Side-chain changes in a minibinder against a RidA family protein

The target was a RidA family protein from unclassified Candidatus Rokubacteria. Its sequence, which may be one domain of the protein, was: MAIRALQPKGFGRPLGMYSHGMEANGLVVVAGQVGTTPDGGLAGPDVEAQTRQVFENVATVVGAAGCTMRDVIRLQTFLVSADDIAGYMAARQEVFPRYFPSGVYPPNTLLVISRLVRPEFRVEVEALAVRPTRPAAPGAARRRPQPPRRPARRR

The site covered at the outset was mainly the end of a target helix and the loop following it. The starting design, a helical minibinder of 76 residues, was: MSSLKELYKEAKKAEKKAKKPLADWLKGLAEVLGSGRKLSEKQLLRNARIILKFEKDKENKKLVRKMIREIKKAYR

Predicted starting complex, target first:
Amino acid sequence: MAIRALQPKGFGRPLGMYSHGMEANGLVVVAGQVGTTPDGGLAGPDVEAQTRQVFENVATVVGAAGCTMRDVIRLQTFLVSADDIAGYMAARQEVFPRYFPSGVYPPNTLLVISRLVRPEFRVEVEALAVRPTRPAAPGAARRRPQPPRRPARRR
Amino acid sequence: MSSLKELYKEAKKAEKKAKKPLADWLKGLAEVLGSGRKLSEKQLLRNARIILKFEKDKENKKLVRKMIREIKKAYR
Repeated sequence: MAIRALQPKGFGRPLGMYSHGMEANGLVVVAGQVGTTPDGGLAGPDVEAQTRQVFENVATVVGAAGCTMRDVIRLQTFLVSADDIAGYMAARQEVFPRYFPSGVYPPNTLLVISRLVRPEFRVEVEALAVRPTRPAAPGAARRRPQPPRRPARRR
Repeated sequence: MSSLKELYKEAKKAEKKAKKPLADWLKGLAEVLGSGRKLSEKQLLRNARIILKFEKDKENKKLVRKMIREIKKAYR
């Protein structure tokens, strides 16, 4: 069994001793995402802008494992003020139908905590996803290359 | 032929016309329709109505309204 750290395209390398996510045995674990754009800037000072960006970042991390947001089975949300709950819920309501087009949404826990790692961060979301076992889109599955079969270079 | 098969075709047609981010929703909708997963009319309509509520582009709004009609038609 291999454990694989995820490094999404366009994300900077982690700035500390962590990975953006990991995959093992079809389970995908997403480190808590905050409202920063891929270039490291804050998406906005408000919880709404940060919430939209957080879910884009979760989508990007699960994408590095070949998943989409539809494969997310668990979310956990951390806010830093009860005053932000309404804004978080509004932004989530705006973006969730696109991420979960069946209308079935993953379980979530929302907590209000004292502080995130930086004082300007108003929301953090961590996630779990599972790689699907269903076939790829019709036609594509027949032509999907197998894992590399390159002869081992023995020397 | 099957009502869900026609809905799939309509979602694919709308995806080609839509501007992002609506195109992403329509792509995802087509993928779940093609997956064989059991889908609830109520949940699909709830989603589509929320999409319509937040959509600002006039042409994208027309596409969402059409998709709402096609969802209802598919579950008739």

The binder's third helix lay along target residues Q93, E94 and P97 and met the loop from F100 to Y105. Its second helix set W25 against target R98 and V32 against target P101, while binder E31 formed a salt bridge with target R70. All structures and binding outcomes here were computed rather than measured. Each round made one change to the binder, starting from the best design so far, and was judged against that design.

In round 1, the predicted binding outlook for L29V was strongly negative. Binder L29, in the second helix, had only grazed target P101, yet the valine variant could not be placed reliably on the target. So slight a contact hardly explains the loss; the shorter, beta-branched valine may have supported the binder's own helices less well.

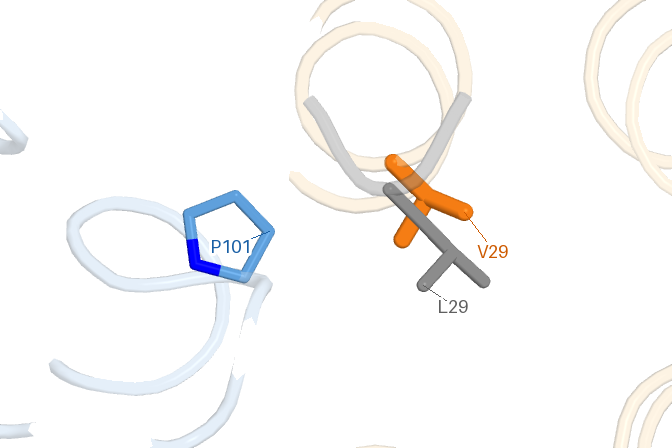
L29V beside target P101, with the old side chain gray, the new one orange and the target's residues blue. Each close-up shows one of several predicted models, with close polar atoms joined by dashes; the text goes by what most predictions agree on, which may be fewer bonds.

Round 2 tried N47L, and modelled binding dropped sharply. From the third helix, N47 had rested on target P97 and hydrogen-bonded to target Y105 and the backbone of F100 and P101. A leucine side chain cannot make such bonds, which probably explains why no dependable complex emerged.

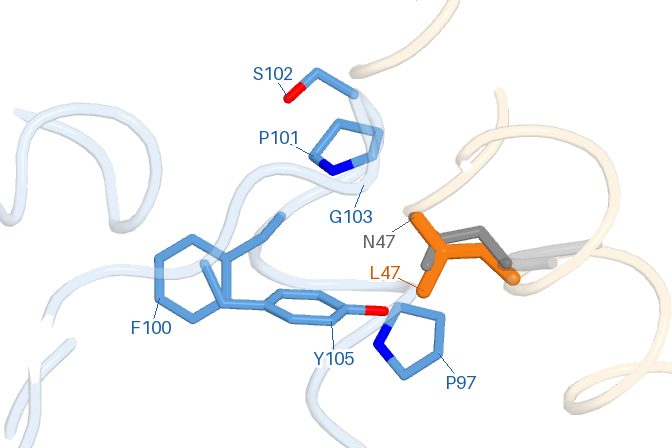
N47L laid onto the earlier design's pose, with target P97, F100, P101 and Y105.

Swapping in P21Q in round 3 was expected to leave a weaker binder. P21, early in the second helix, had made only glancing contact with target R98, and the variant's placement was uncertain. Proline's rigid ring may have mattered more for shaping the helix start than for touching the target.

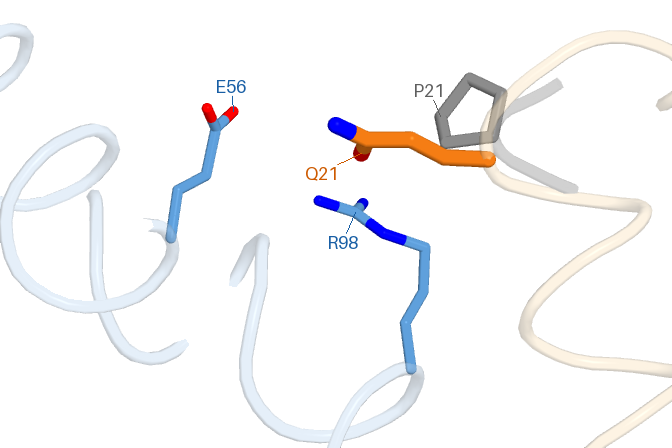
P21Q laid onto the earlier design's pose, with target E56 and R98.

Introducing L44Q in round 4 brought a steep decline in predicted binding. L44, in the third helix, had lain against target S102, whereas the glutamine variant had no well-defined bound position. A polar amide plausibly suited this spot less than a nonpolar side chain.

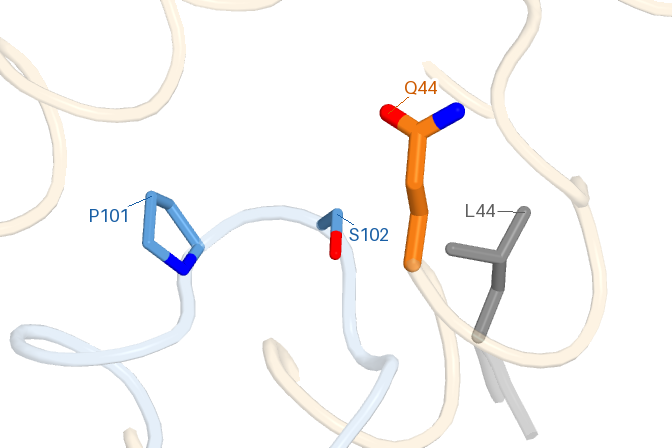
L44Q with target P101 and S102.

As a result of I51V in round 5, computed affinity increased. This third-helix position sat against target P97 both before and after, so the contacts do not explain the gain. Valine, one carbon smaller but still nonpolar, may have fitted the proline ring more comfortably. The change was carried forward.

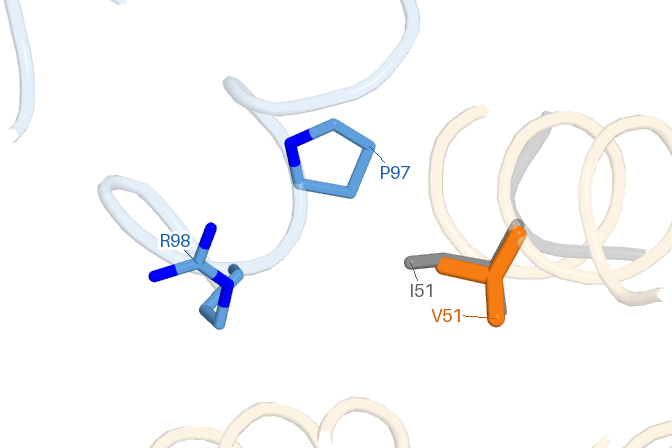
I51V with target P97 and R98.

For L39V in round 6, the modelled binding outlook was negative. L39, in the loop between the binder's second and third helices, had leaned on target S102, which valine scarcely reached. The shorter side chain apparently left that contact incomplete.

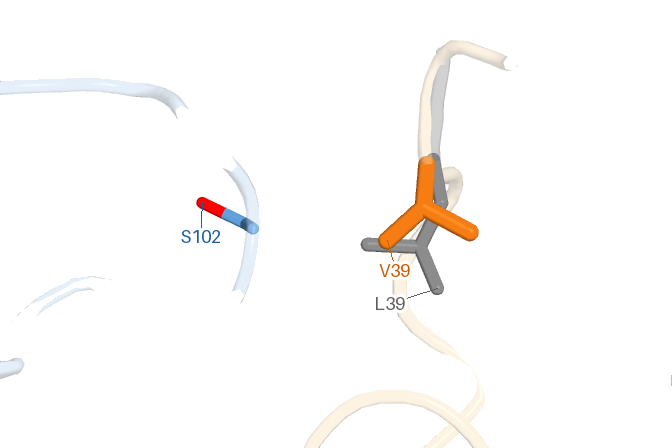
L39V with target S102, the old binder laid onto the new pose.

Round 7 tried F54H, and predicted binding fell. In the best design so far, this third-helix phenylalanine lay against target E94; histidine met target Q93 instead. Its smaller, more polar ring may have covered this face of the target helix less effectively.

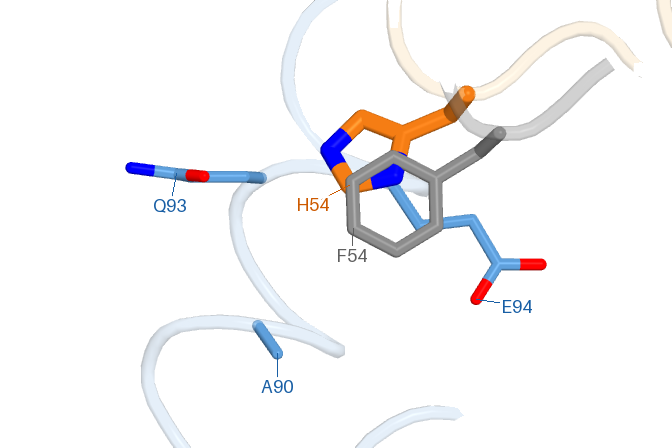
F54H with target A90, Q93 and E94.

Swapping in L39I in round 8 was predicted to weaken the binder. Like valine, isoleucine reduced the loop's contact with target S102 to a light touch. Since isoleucine matches leucine in size, the two rounds together suggested that shape mattered, with branching next to the backbone being unfavorable.

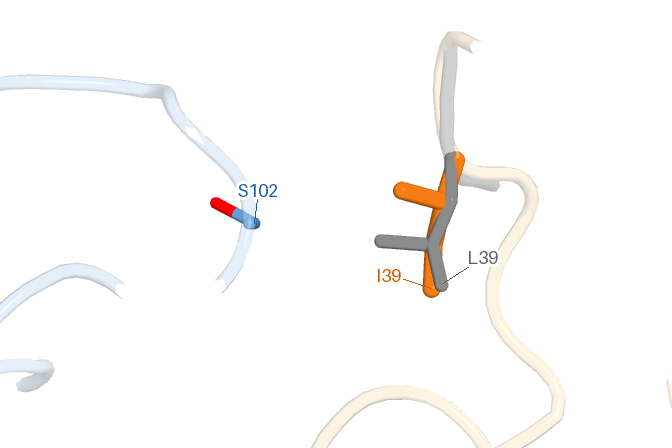
L39I with target S102, the old binder overlaid on the new pose.

Introducing V51Q in round 9 produced a large decline in computed binding. Valine had nestled against target P97, but with glutamine no convincing arrangement of the complex was found. Taken with I51V, this suggested that the position suited a compact nonpolar group and poorly tolerated a longer, polar one.

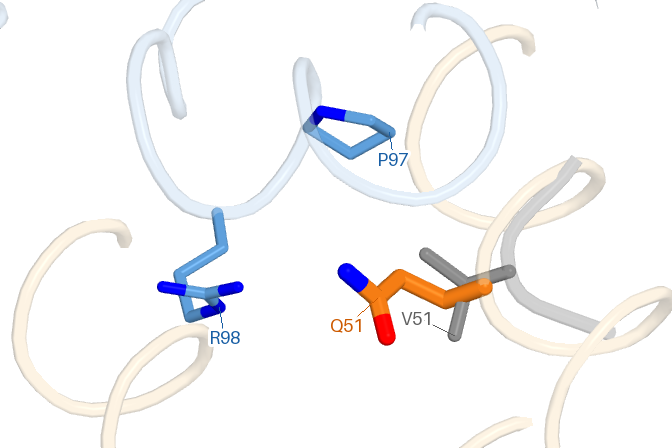
V51Q with target P97 and R98.

As a result of K38E in round 10, predicted affinity rose. K38, in the binder loop before the third helix, had made no lasting target contact, while glutamate lay against R142 and R144 in the target's arginine-rich tail. The binder shifted, and its L4 gained contacts with target A141 and R143, including a backbone-to-backbone hydrogen bond with A141. Reversing the charge probably turned repulsion from the tail into attraction, although no salt bridge was identified there. The best design so far now carried I51V+K38E.

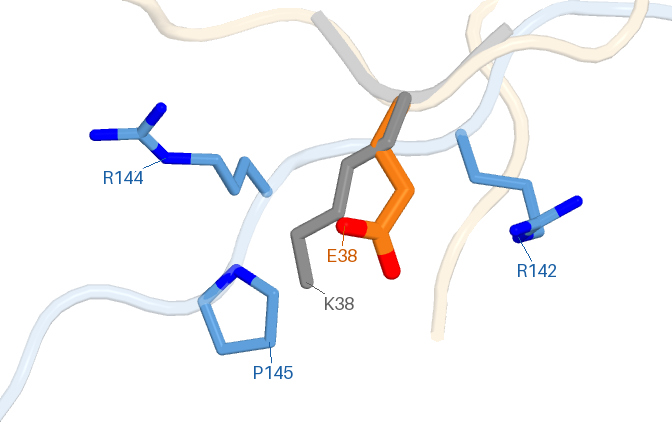
K38E with target R142, R144 and P145, the old binder laid onto the new pose.

In round 11, the computed binding outlook for E38Q was negative. Glutamine did not keep hold of target R142 and R144, the binder moved, and its L4 lost target A141 and R143. Because glutamine resembles glutamate in shape but is neutral, this supported the idea that the negative charge itself helped engage the tail.

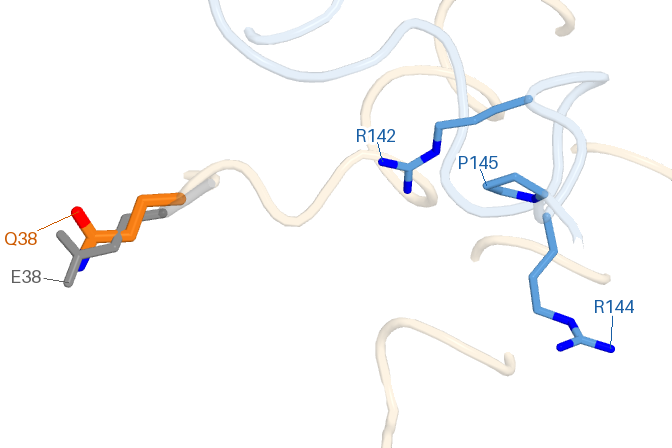
E38Q with target R142, R144 and P145.

Round 12 tried L44V, and modelled binding fell steeply. Valine still met target S102, but the binder changed position and its L4 came away from the tail. Considered alongside L44Q, this implied that being nonpolar was not enough, and that leucine's reach or its preference for helices also counted.

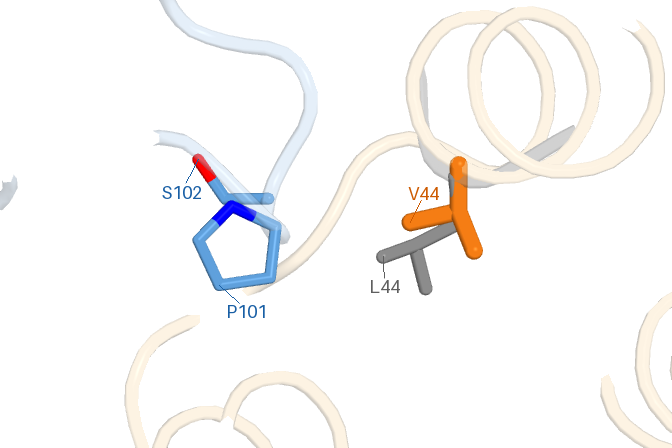
L44V with target P101 and S102.

Swapping in R46D in round 13 was expected to give a weaker binder. R46, in the third helix, had hydrogen-bonded to the backbone of target G103, whereas aspartate made no persistent contact. Binder L4 also lost its backbone bond to target A141, binder W25 its contact with target P97, and binder E38 its contact with target R142. The short aspartate presumably could not replace a long hydrogen-bond donor, so negative charge was not useful everywhere.

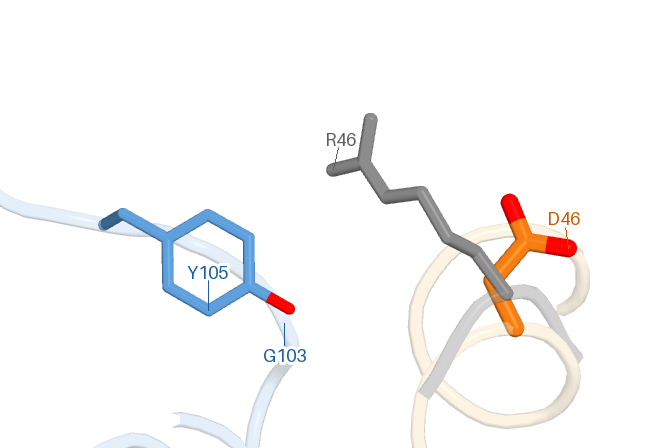
R46D with target G103 and Y105.

Introducing S35G in round 14 led to a severe decline in predicted binding. The backbone of this binder loop residue had been hydrogen-bonded to that of target G139. With glycine the bond disappeared, the binder shifted, and its L4 lost the tail. Glycine has the same backbone bonding groups, so added flexibility was a plausible cause.

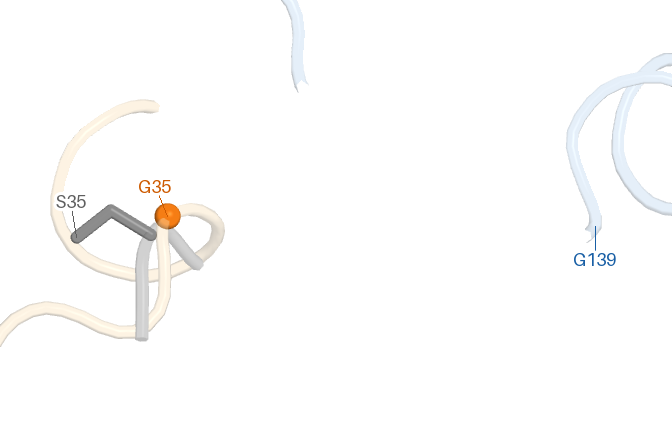
S35G with target G139.

As a result of S2W in round 15, computed affinity decreased greatly. S2, near the binder's N terminus, had sat against target R143 and hydrogen-bonded to it, partly backbone to backbone; tryptophan found no stable partner. In the rearranged complex, binder W25 gained contact and a hydrogen bond with target P101, and binder Q43 met target V104, but binder L4 lost the tail. The bulky ring may have prevented the close approach that serine allowed.

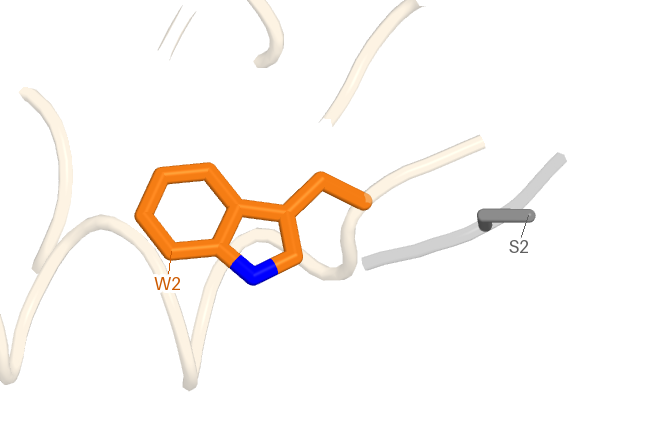
S2W, the old binder laid onto the new pose, with no target residue near enough to be drawn.

For L29F in round 16, the predicted binding outlook was strongly negative. Phenylalanine, like leucine, merely brushed target P101. Binder N47 gained contact with target G103, while binder L4 lost its backbone bond to target A141. These modest differences leave the size of the loss unexplained, but with both smaller and larger replacements faring badly, L29 probably served the binder's internal fit.

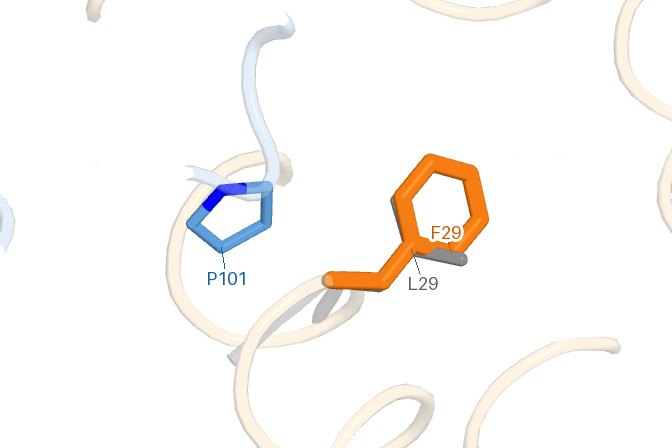
L29F with target P101.

Round 17 tried G34R, and modelled binding dropped. G34, at the end of the second helix, had shared a backbone hydrogen bond with target G139. Arginine held no consistent contact, and as the binder moved its L4 parted from the tail. Bulk, positive charge near the target's arginines, or the loss of a backbone shape easy for glycine could each have contributed.

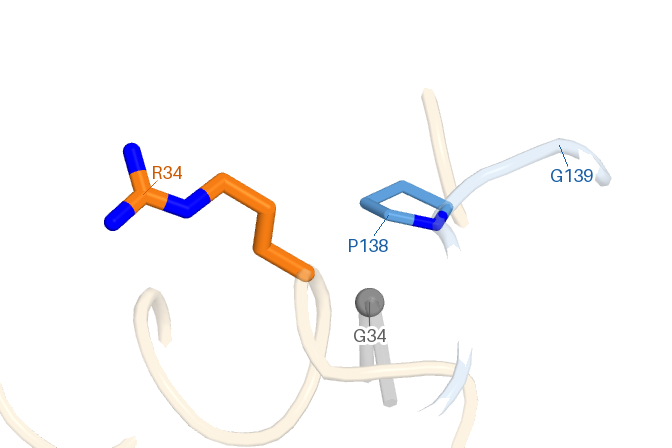
G34R with target P138 and G139.

Swapping in I50L in round 18 was predicted to leave a stronger binder. Leucine kept this third-helix position's contacts with target Q93 and P97. Nearby, binder K53 gained a hydrogen bond to target Q93, although binder E31 no longer lay as snugly against target R70. Moving the branch away from the backbone may have let the helix settle better. The change was kept.

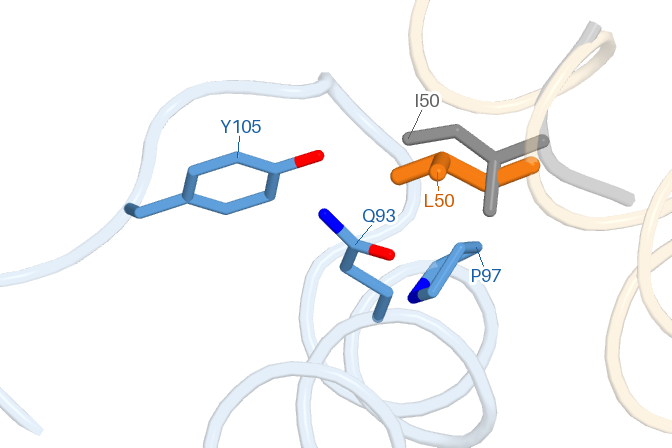
I50L with target Q93, P97 and Y105.

The best design overall carried K38E+I50L+V51 in place of the starting lysine and two isoleucines. It was predicted to bind far better than the start, with a confidently modelled interface, and its sequence was: MSSLKELYKEAKKAEKKAKKPLADWLKGLAEVLGSGRELSEKQLLRNARLVLKFEKDKENKKLVRKMIREIKKAYR

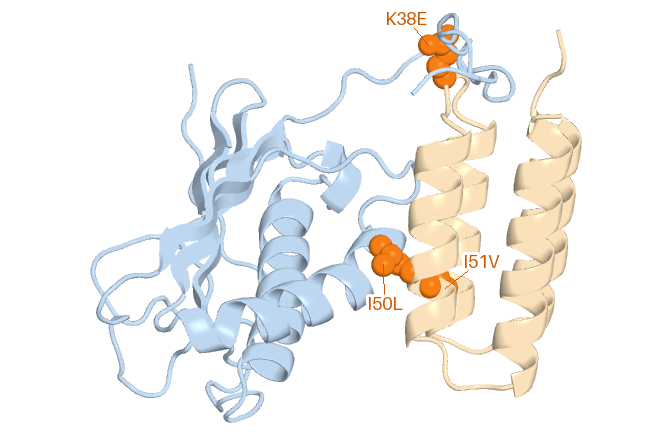
The whole final complex, with the target pale blue, the binder pale orange and the side chains changed by K38E+I50L+I51V as orange spheres.

The predictions favored a binder that engaged both the target's helix and loop around P97 and its tail from G139 to R144. At the first site, they favored binder N47 for hydrogen bonding, surrounded by nonpolar side chains of particular shapes: leucine at 39, 44 and 50, valine at 51 and phenylalanine at 54. A long donor, binder R46, reached the backbone of the target loop. At the tail, they favored an acidic residue at binder position 38 and the retention of binder S2, G34 and S35. Much of that contact ran backbone to backbone, in the final design through binder L4, L33, G36, R37 and L39.

The predictions disfavored polar replacements at binder positions 44, 51 and 54, a nonpolar one at 47, an acidic one at 46, and beta-branching at 39 and 44. They also argued against bulk at 2 or 34, glycine at 35, and replacing binder P21 or L29, which appeared to matter despite hardly touching the target.